Scientist: The target is the formate dehydrogenase accessory sulfurtransferase FdhD from Methanomicrobiales: MHCSLILQEGGEVVCGVEDMGRHTTVDKAVGIALLQGVNLGRCYLVCSGRLPIDMVAKVYRAGIPVMVSNNAAFAGGIGFAELVNMTLAGSVRPPG

The starting antibody Fv is: VH: QVQLQQSGAELVKPGASVKISCKASGVTNPYPPRNWVKQRPGKGLEWIGQIRPRDGETNYNGKFKGKATLTADKSSSTAYMQLSSLSSEDSAVYFCARFVQLYFANVKEYWGQGTSVTVSS VL: DIQMTQTTSSLSASLGDRVTISCRASQDAISALNWYQQKPDGTVKLLIYYAKFRVSGVPSRFSGSGSGTDYSLTISNLEQEDIATYFCQQLRNEVYTFGGGTKLEIK

Backbone model:
């Protein structure tokens, strides 16, 4: 089971999703946030899984500037976030 | 058992204003916005804008800025749309709608029955 | 603003058929796209959100697909109750835009 939350500035939860697929939780969370009419540019996404580059890119393309994980980001995900000035926060800072 | 009940049909003269209401009943989460949609006879759907009842925050389709004004009364769970400077192009059915989810719950969107506005010349 | 085009304005099919309704965005909609059903009595219902996810209570014969600028709603095993007009709606950049609609008739 994977989980994704979208929160707005100030920490209020916009939506949360559980699913078997890590990418599915992100997609559903973004889709539900859009139905809620929030400004994704003033939100951040919290997820329970590792952050590969394609997932970080997806969140960036949705317009969400901050992504937080309770797990380490892959090196590719960190590199992409730095390239596009996206903020990542993970529980682990491996080599880099 | 969420229901959206809209106010009744309006017959109005050109140049006048009208205010349409949309009352939500049932379990209500104040976070989701109330959306407003226009449909002229035999035509498609047009999004007008939305209002979040909790704090009154609004977002409009640029086409309807100056035409539509959205307000809400949090205590009565009622959203309002005022249409100003009415002309024949404003004759349409107007719907309100809202999305519903609780944390980790299923998704649903509820629509009101529609309010017909007829602008007579 | 992103414009949504449904080039097929009406479509006829038989009961039990599989039909596909198309929607094209003027720019990348990033899957921020919904599908709605409007019955002949005027009733409107959200079917699909974020291009592919069915709303609670929507039959599994409805499915959404697509990405970028091209999106589709597929209805398998058409039933009489599926007579309706179908609209796509994009939600990117907080300005929501409906397509022109595709009216589905049986027979």
């Amino acid at each position: 089971m994977h989980c994704s939350l979208i929160l707005q500035e100030g920490g209020e939860v916009v939506c949360g999703v559980e699913d078997m697929g890590r990418h599915t939780t992100v997609d559903k969370a973004v889709g539900i946030a859009l139905l809620q009419g929030v400004n994704l540019g003033r939100c951040y996404l919290v997820c329970s899984g590792r952050l590969p580059i394609d997932m970080v890119a997806k969140v960036y393309r949705a317009g969400i500037p901050v992504m937080v994980s309770n797990n380490a980001a892959f090196a590719g995900g960190i590199g992409f976030a730095e390239l596009v000035n996206m903020t990542l926060a993970g529980s682990v800072r491996p080599p880099g | 058992q969420v229901q959206l009940q809209q106010s009744g049909a309006e017959l109005v003269k050109p140049g006048a204003s009208v205010k349409i209401s949309c009352k939500a009943s049932g379990v209500t989460n104040p976070y989701p916005p109330r959306n407003w949609v226009k449909q002229r006879p035999g035509k498609g759907l047009e999004w007008i804008g939305q209002i979040r009842p909790r704090d009154g925050e609004t977002n409009y389709n640029g086409k309807f800025k100056g035409k539509a004004t959205l307000t809400a009364d949090k205590s009565s769970s009622t959203a309002y749309m005022q249409l100003s400077s009415l002309s024949s192009e404003d004759s349409a059915v107007y719907f309100c709608a809202r999305f519903v989810q609780l944390y980790f719950a299923n998704v649903k969107e509820y629509w009101g029955q529609g309010t017909s506005v007829t602008v007579s010349s | 603003d992103i414009q949504m085009t449904q080039t097929t304005s009406s479509l006829s099919a038989s009961l039990g058929d599989r039909v596909t309704i198309s929607c094209r965005a003027s720019q990348d909609a990033i899957s921020a796209l919904n599908w709605y059903q409007q019955k002949p009595d005027g009733t409107v219902k959200l079917l699909i959100y974020y291009a592919k996810f069915r709303v609670s209570g929507v039959p599994s014969r409805f499915s959404g697909s697509g990405s970028g600028t091209d999106y589709s709603l597929t209805i398998s095993n058409l039933e009489q109750e599926d007579i309706a007009t179908y609209f796509c709606q994009q939600l990117r950049n907080e300005v929501y835009t409906f397509g022109g609609g595709t009216k589905l008739e049986i027979k």

Colleague: All structures and binding effects here are computed predictions, not measurements.

Scientist: With sequential numbering along each chain, H: and L: marking the antibody's heavy and light chains, and target residues unprefixed, does H:Phe104Ile/L:Lys52Val enhance binding?

Colleague: No, it greatly reduces predicted binding. In the parent sequence, H:Phe104 rests against Glu18 and L:Lys52 forms a salt bridge with Asp27. The variant has no reliable pose. Valine cannot pair with an acid, but losing the ring may matter too.

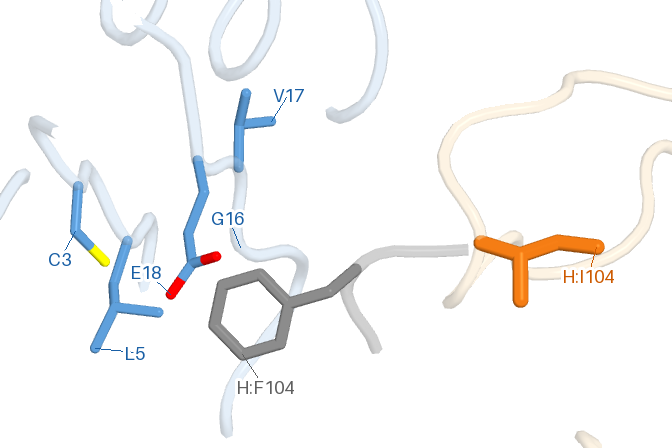
H:Phe104Ile overlaid on the parent pose, with the old side chain gray, the new one orange and target residues, including Gly16, Val17 and Glu18, blue. Dashes in these pictures mark polar contacts in a single prediction; some don't hold up in repeat predictions, and the text doesn't count them.

Scientist: Which binds more tightly, H:Pro32Tyr/L:Asp28Gln or the parent sequence?

Colleague: The parent, by a wide predicted margin. H:Pro32 only grazes Gln36, while L:Asp28 pairs with Arg61. The variant cannot be placed confidently. Neutralizing the acid or losing proline's constraint on the loop could be responsible.

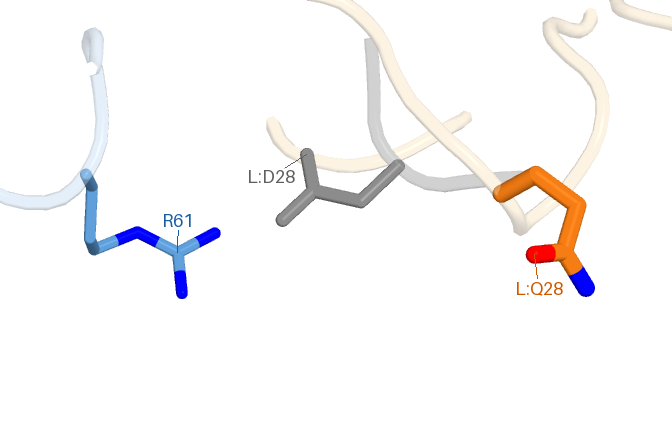
L:Asp28Gln overlaid on the parent pose beside Arg61.

Scientist: Is L:Asp28Asn/L:Leu91Thr a gain or a loss?

Colleague: A large predicted loss, with no dependable pose. Asparagine keeps aspartate's size but lacks the charge that attracts Arg61. Threonine is smaller and more polar than the leucine touching Leu34. Either replacement could hurt.

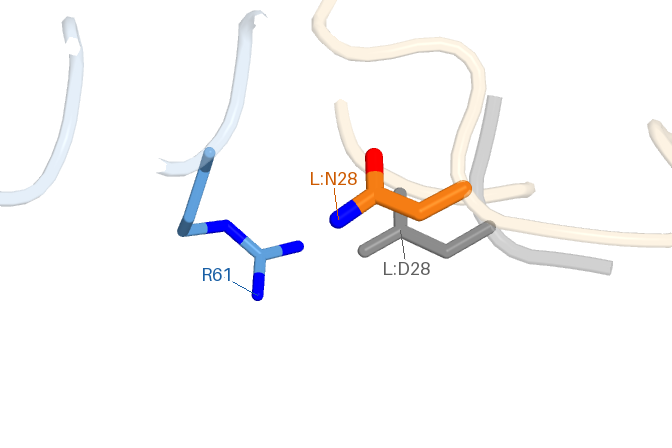
L:Asp28Asn overlaid on the parent pose beside Arg61.

Scientist: Can L:Ser31Tyr out-bind the parent sequence?

Colleague: No, it is predicted to fall far short. This CDR-L1 serine has no steady contact with the target, and the variant's placement is uncertain, so contacts do not explain the drop.

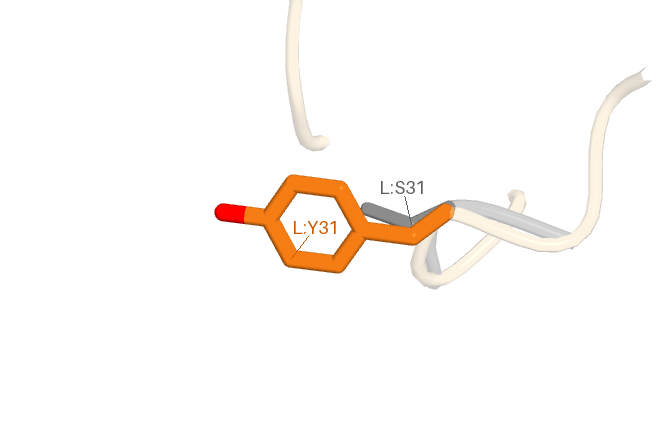
L:Ser31Tyr overlaid on the parent pose, with no target residue close enough to draw.

Scientist: What is the expected outcome of H:Phe99Lys/H:Gln101Leu?

Colleague: Likely severely impaired binding. In CDR-H3, H:Phe99 covers Ile32, Leu35 and Gln36, whereas lysine reaches only Leu35. H:Leu101 keeps glutamine's contact with Ile32 and adds Cys15, but L:Glu94 and L:Tyr96 lose their hydrogen bonds to the target backbone. A charge probably suits this largely hydrophobic helix face poorly, though neither replacement is isolated.

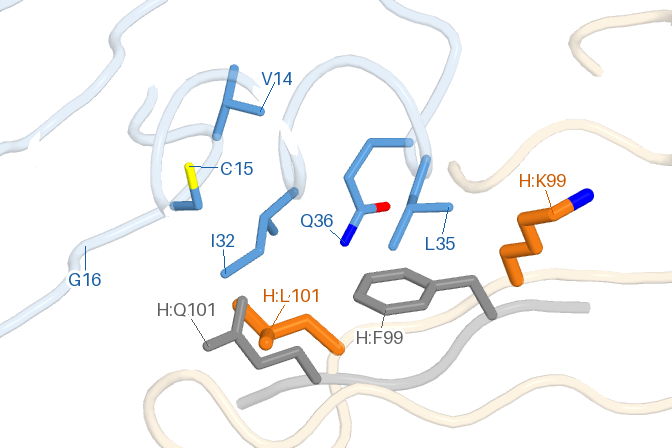
H:Phe99Lys/H:Gln101Leu with Cys15, Ile32, Leu35 and Gln36.

Scientist: Does L:Leu91Ile enhance binding?

Colleague: No, predicted binding is about the same, so the parent stays. Isoleucine keeps the Leu34 contact and adds Leu35. Meanwhile, L:Glu94 loses its packing and hydrogen bond with Asn39, and L:Tyr96 its bond to the Leu34 backbone. These changes may cancel.

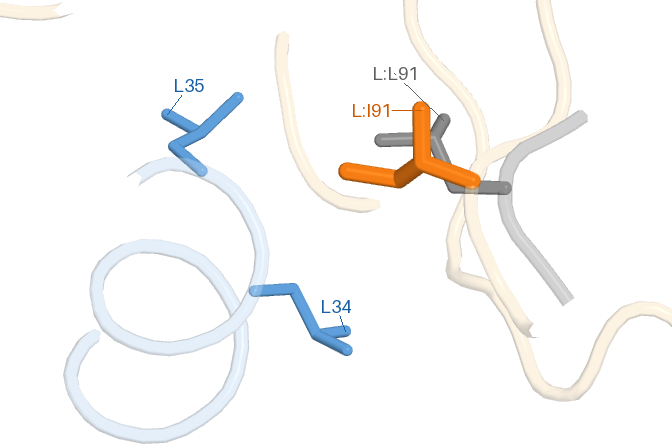
L:Leu91Ile beside Leu34 and Leu35, with the parent overlaid on the variant's pose.

Scientist: Compare H:Phe99Arg/L:Tyr50Leu with the parent sequence: which binds more tightly?

Colleague: The parent is predicted to, by far. Its L:Tyr50 spreads across Asp27, Val30, Gly31 and Leu34, and H:Phe99 lies on the same helix. The variant has no convincing pose. Leucine probably covers less surface, while arginine brings charge to a greasy patch.

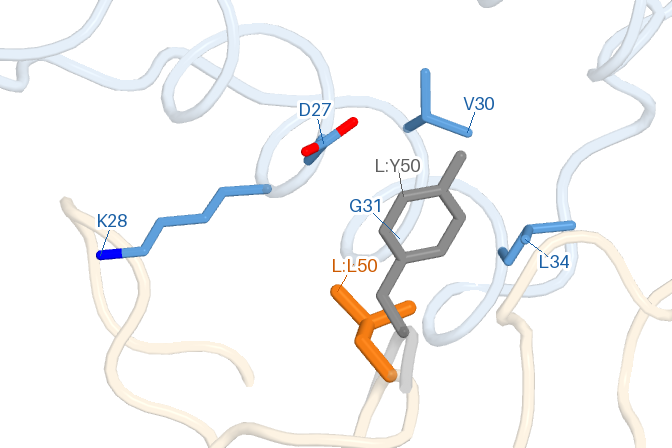
L:Tyr50Leu with Asp27, Val30, Gly31 and Leu34.

Scientist: Would you call L:Phe53Asp/L:Tyr96Phe a gain or a loss?

Colleague: A heavy computed loss, without a trustworthy pose. L:Phe53 lies against Thr24, Asp27 and Lys28, where aspartate might be repelled by Asp27. L:Phe96 also lacks the hydroxyl that tyrosine can offer the Leu34 backbone.

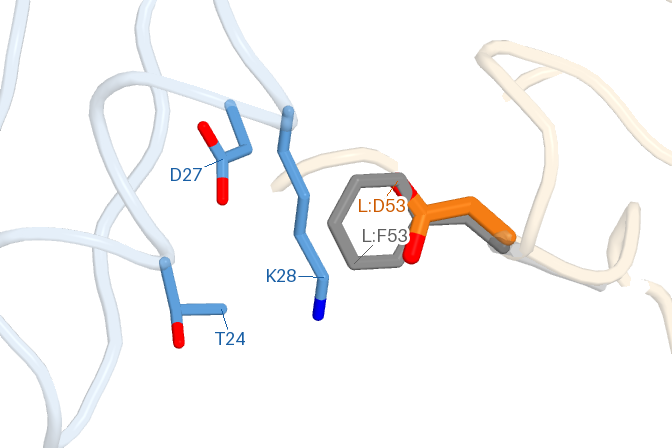
L:Phe53Asp with Thr24, Asp27 and Lys28.

Scientist: Can H:Asp55Leu/L:Leu91Ile out-bind the parent sequence?

Colleague: Yes, it is predicted to, and it becomes the parent. L:Ile91 again adds Leu35, with the same losses at L:Glu94 and L:Tyr96. Neither H:Asp55 nor H:Leu55 steadily touches the target, but H:Arg52 gains a hydrogen bond to the Gln36 backbone. Since L:Leu91Ile alone ties, H:Asp55Leu seems to make the difference in this pair, perhaps by freeing the arginine from a nearby negative charge.

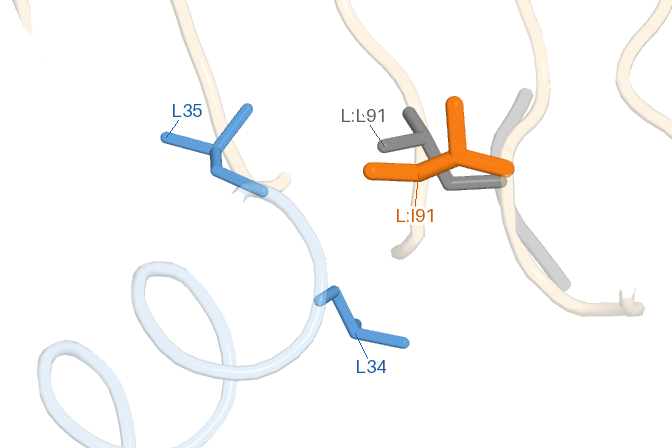
L:Leu91Ile with Leu34 and Leu35.

Scientist: What do you expect from H:Phe99Val/L:Tyr49His?

Colleague: Much weaker predicted binding than the parent's. Valine touches only Leu35, less of the helix than phenylalanine covers. Histidine retains the framework tyrosine's contacts with Gly31, Ile32 and Leu35, but is smaller and more polar. New hydrogen bonds from H:Arg52 to Gly37 and H:Gln101 to Gln36 apparently cannot compensate.

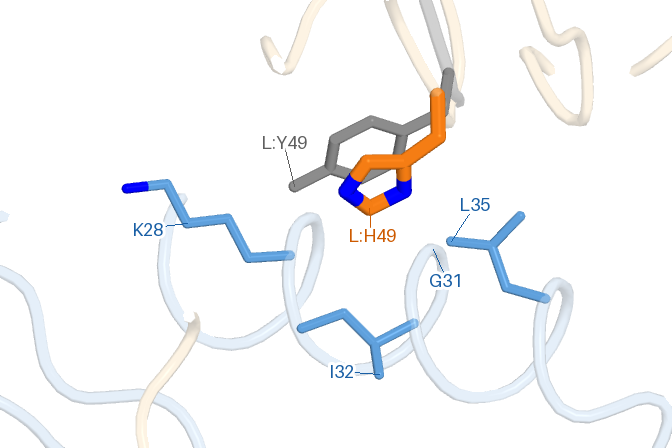
L:Tyr49His with Lys28, Gly31, Ile32 and Leu35.

Scientist: Does H:Pro32Leu/H:Gln101Thr enhance binding?

Colleague: No, modelled binding drops sharply, and no clear pose emerges. In this parent, H:Gln101 touches Ile32 and hydrogen-bonds to the backbone of Gly16 in a target strand. Threonine may be too short to do both. H:Pro32 merely brushes Gln36, but replacing it could reshape CDR-H1.

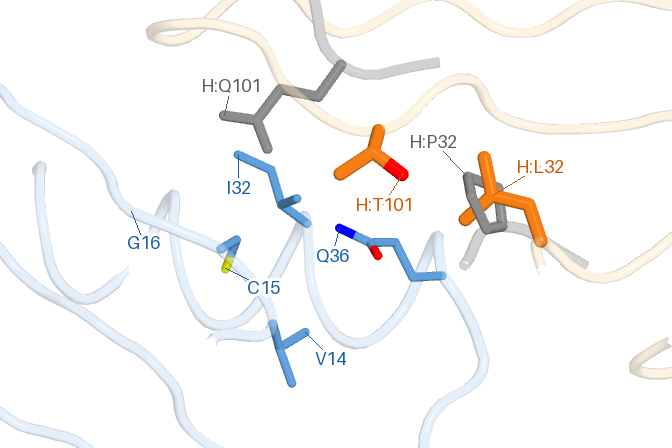
H:Pro32Leu/H:Gln101Thr with Gly16, Ile32 and Gln36.

Scientist: Which binds more tightly, L:Tyr49Ala/L:Phe53Thr or the parent sequence?

Colleague: Predictions strongly favor the parent. L:Tyr49 covers Gly31, Ile32 and Leu35, and L:Phe53 extends that cover to Thr24, Asp27 and Lys28. The variant's pose is unresolved, but two small side chains would plausibly leave much of the helix bare.

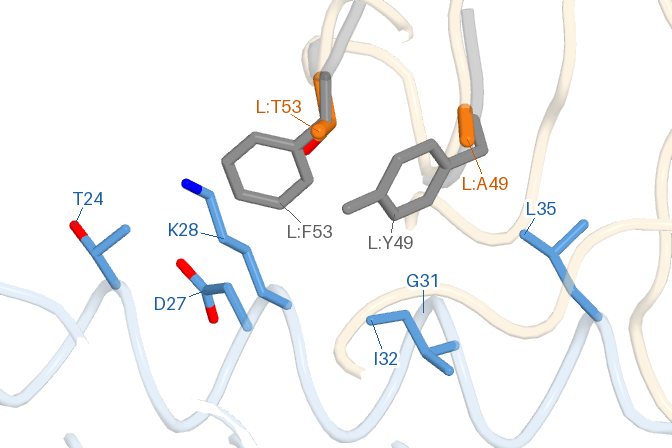
L:Tyr49Ala/L:Phe53Thr overlaid on the parent pose, with Thr24, Asp27, Lys28, Gly31, Ile32 and Leu35.

Scientist: Is L:Ser31Tyr/L:Glu94Gln a gain or a loss?

Colleague: A predicted gain, and both replacements carry forward. L:Glu94 hardly reaches Asn39 in this parent, whereas glutamine lies against Val38 and Asn39 and hydrogen-bonds to the Gly37 backbone. L:Tyr96 regains its bond to Leu34, H:Arg52 switches from Gln36 to Gly37, and L:Ile30 leaves Ala62.

An amide can donate a hydrogen bond where a carboxylate cannot, which may suit this loop. L:Tyr31 makes no steady contact and is unfavorable alone in the starting sequence, but its role here is not isolated.

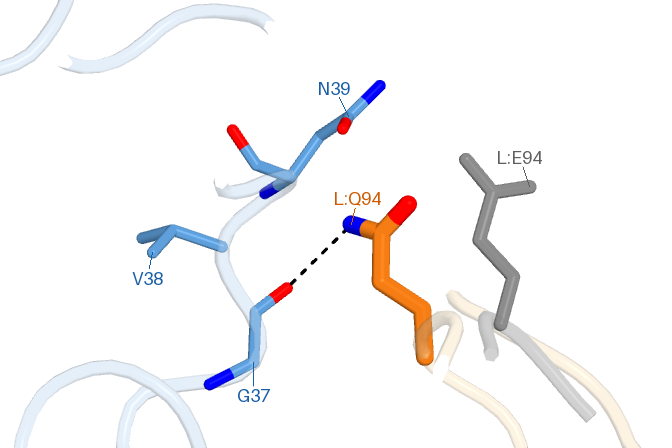
L:Glu94Gln with Gly37, Val38 and Asn39.

Scientist: Can H:Pro33Tyr/H:Phe99Tyr out-bind the parent sequence?

Colleague: No, it is expected to fall short. H:Tyr33 trades proline's packing against Gln36 for a backbone-to-backbone hydrogen bond there and contact with Gly37. H:Tyr99 keeps Leu35 but loses Gln36, and H:Arg52 moves from Gly37 to Gln8. The added bulk may disturb the fit at the helix end.

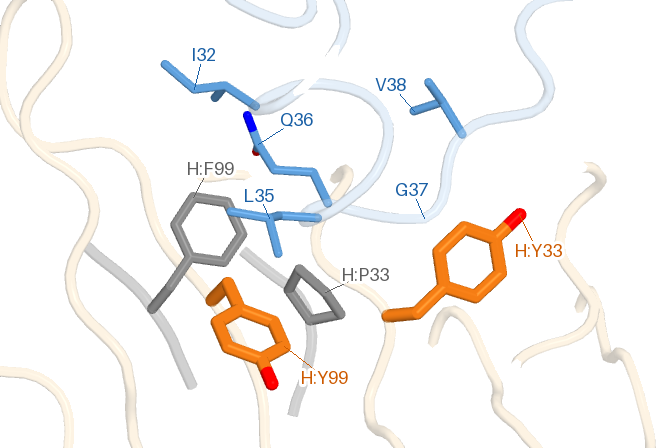
H:Pro33Tyr/H:Phe99Tyr with Ile32, Leu35, Gln36 and Gly37.

Scientist: What is the expected outcome of L:Asn93Ile?

Colleague: Likely greatly impaired relative to the parent. L:Asn93 has no lasting target contact and the variant has no reliable pose, so contacts offer no explanation. Asparagine might help shape CDR-L3.

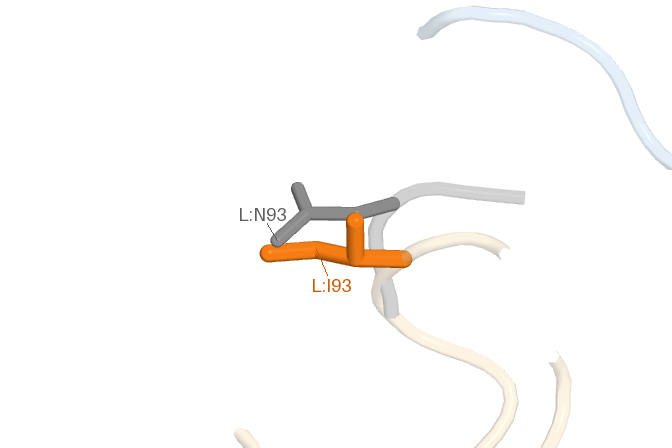
L:Asn93Ile overlaid on the parent pose, with no target residue close enough to draw.

Scientist: Does L:Arg92Tyr enhance binding?

Colleague: Yes, it enhances predicted binding and is kept. Neither side chain steadily contacts the target, though H:Arg52 recovers its hydrogen bond to the Gln36 backbone. The benefit is presumably indirect.

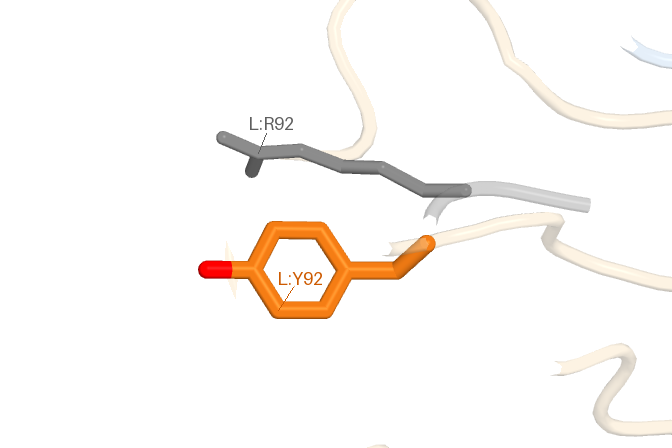
L:Arg92Tyr, with no target residue close enough to draw.

Scientist: Which design is best overall?

Colleague: H:Asp55Leu/L:Ser31Tyr/L:Leu91Ile/L:Arg92Tyr/L:Glu94Gln, which has a confidently modelled interface and is predicted to bind far better than the start: VH: QVQLQQSGAELVKPGASVKISCKASGVTNPYPPRNWVKQRPGKGLEWIGQIRPRLGETNYNGKFKGKATLTADKSSSTAYMQLSSLSSEDSAVYFCARFVQLYFANVKEYWGQGTSVTVSS VL: DIQMTQTTSSLSASLGDRVTISCRASQDAIYALNWYQQKPDGTVKLLIYYAKFRVSGVPSRFSGSGSGTDYSLTISNLEQEDIATYFCQQIYNQVYTFGGGTKLEIK

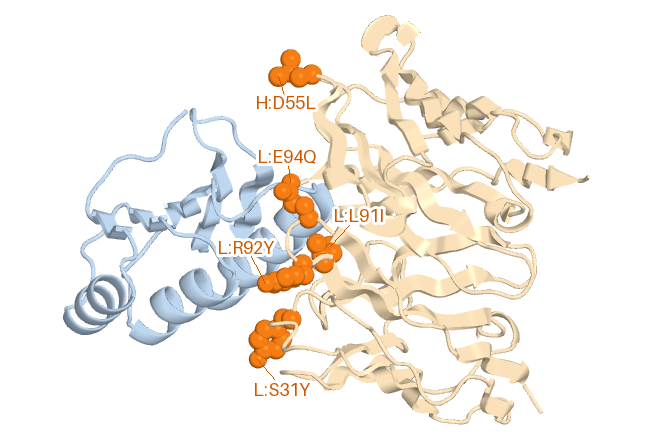
The final complex, with the target pale blue, the binder pale orange and side chains that differ from the start as orange spheres.

Scientist: What does this target want from a binder?

Colleague: The predictions favor aromatic cover over the helix from Thr24 to Gln36, supplied by H:Phe99, L:Tyr49, L:Tyr50 and L:Phe53, with aliphatic L:Ile91 against Leu34 and Leu35. H:Phe104 covers the strand around Glu18. Around this core, they favor hydrogen-bond donors that reach the target backbone: H:Arg52, H:Gln101, L:Gln94 and L:Tyr96. Positive H:Arg54 and L:Lys52 pair with Glu12 and Asp27, respectively.

They disfavor variants that shrink or charge the aromatic positions, replace H:Pro32 or H:Pro33, or neutralize L:Lys52 or L:Asp28. That evidence comes from paired replacements, however, and the L:Asp28 salt bridge is absent from the final model. Positions without steady contacts matter too: the predictions favor leucine at H:55, tyrosine at L:92 and keeping asparagine at L:93.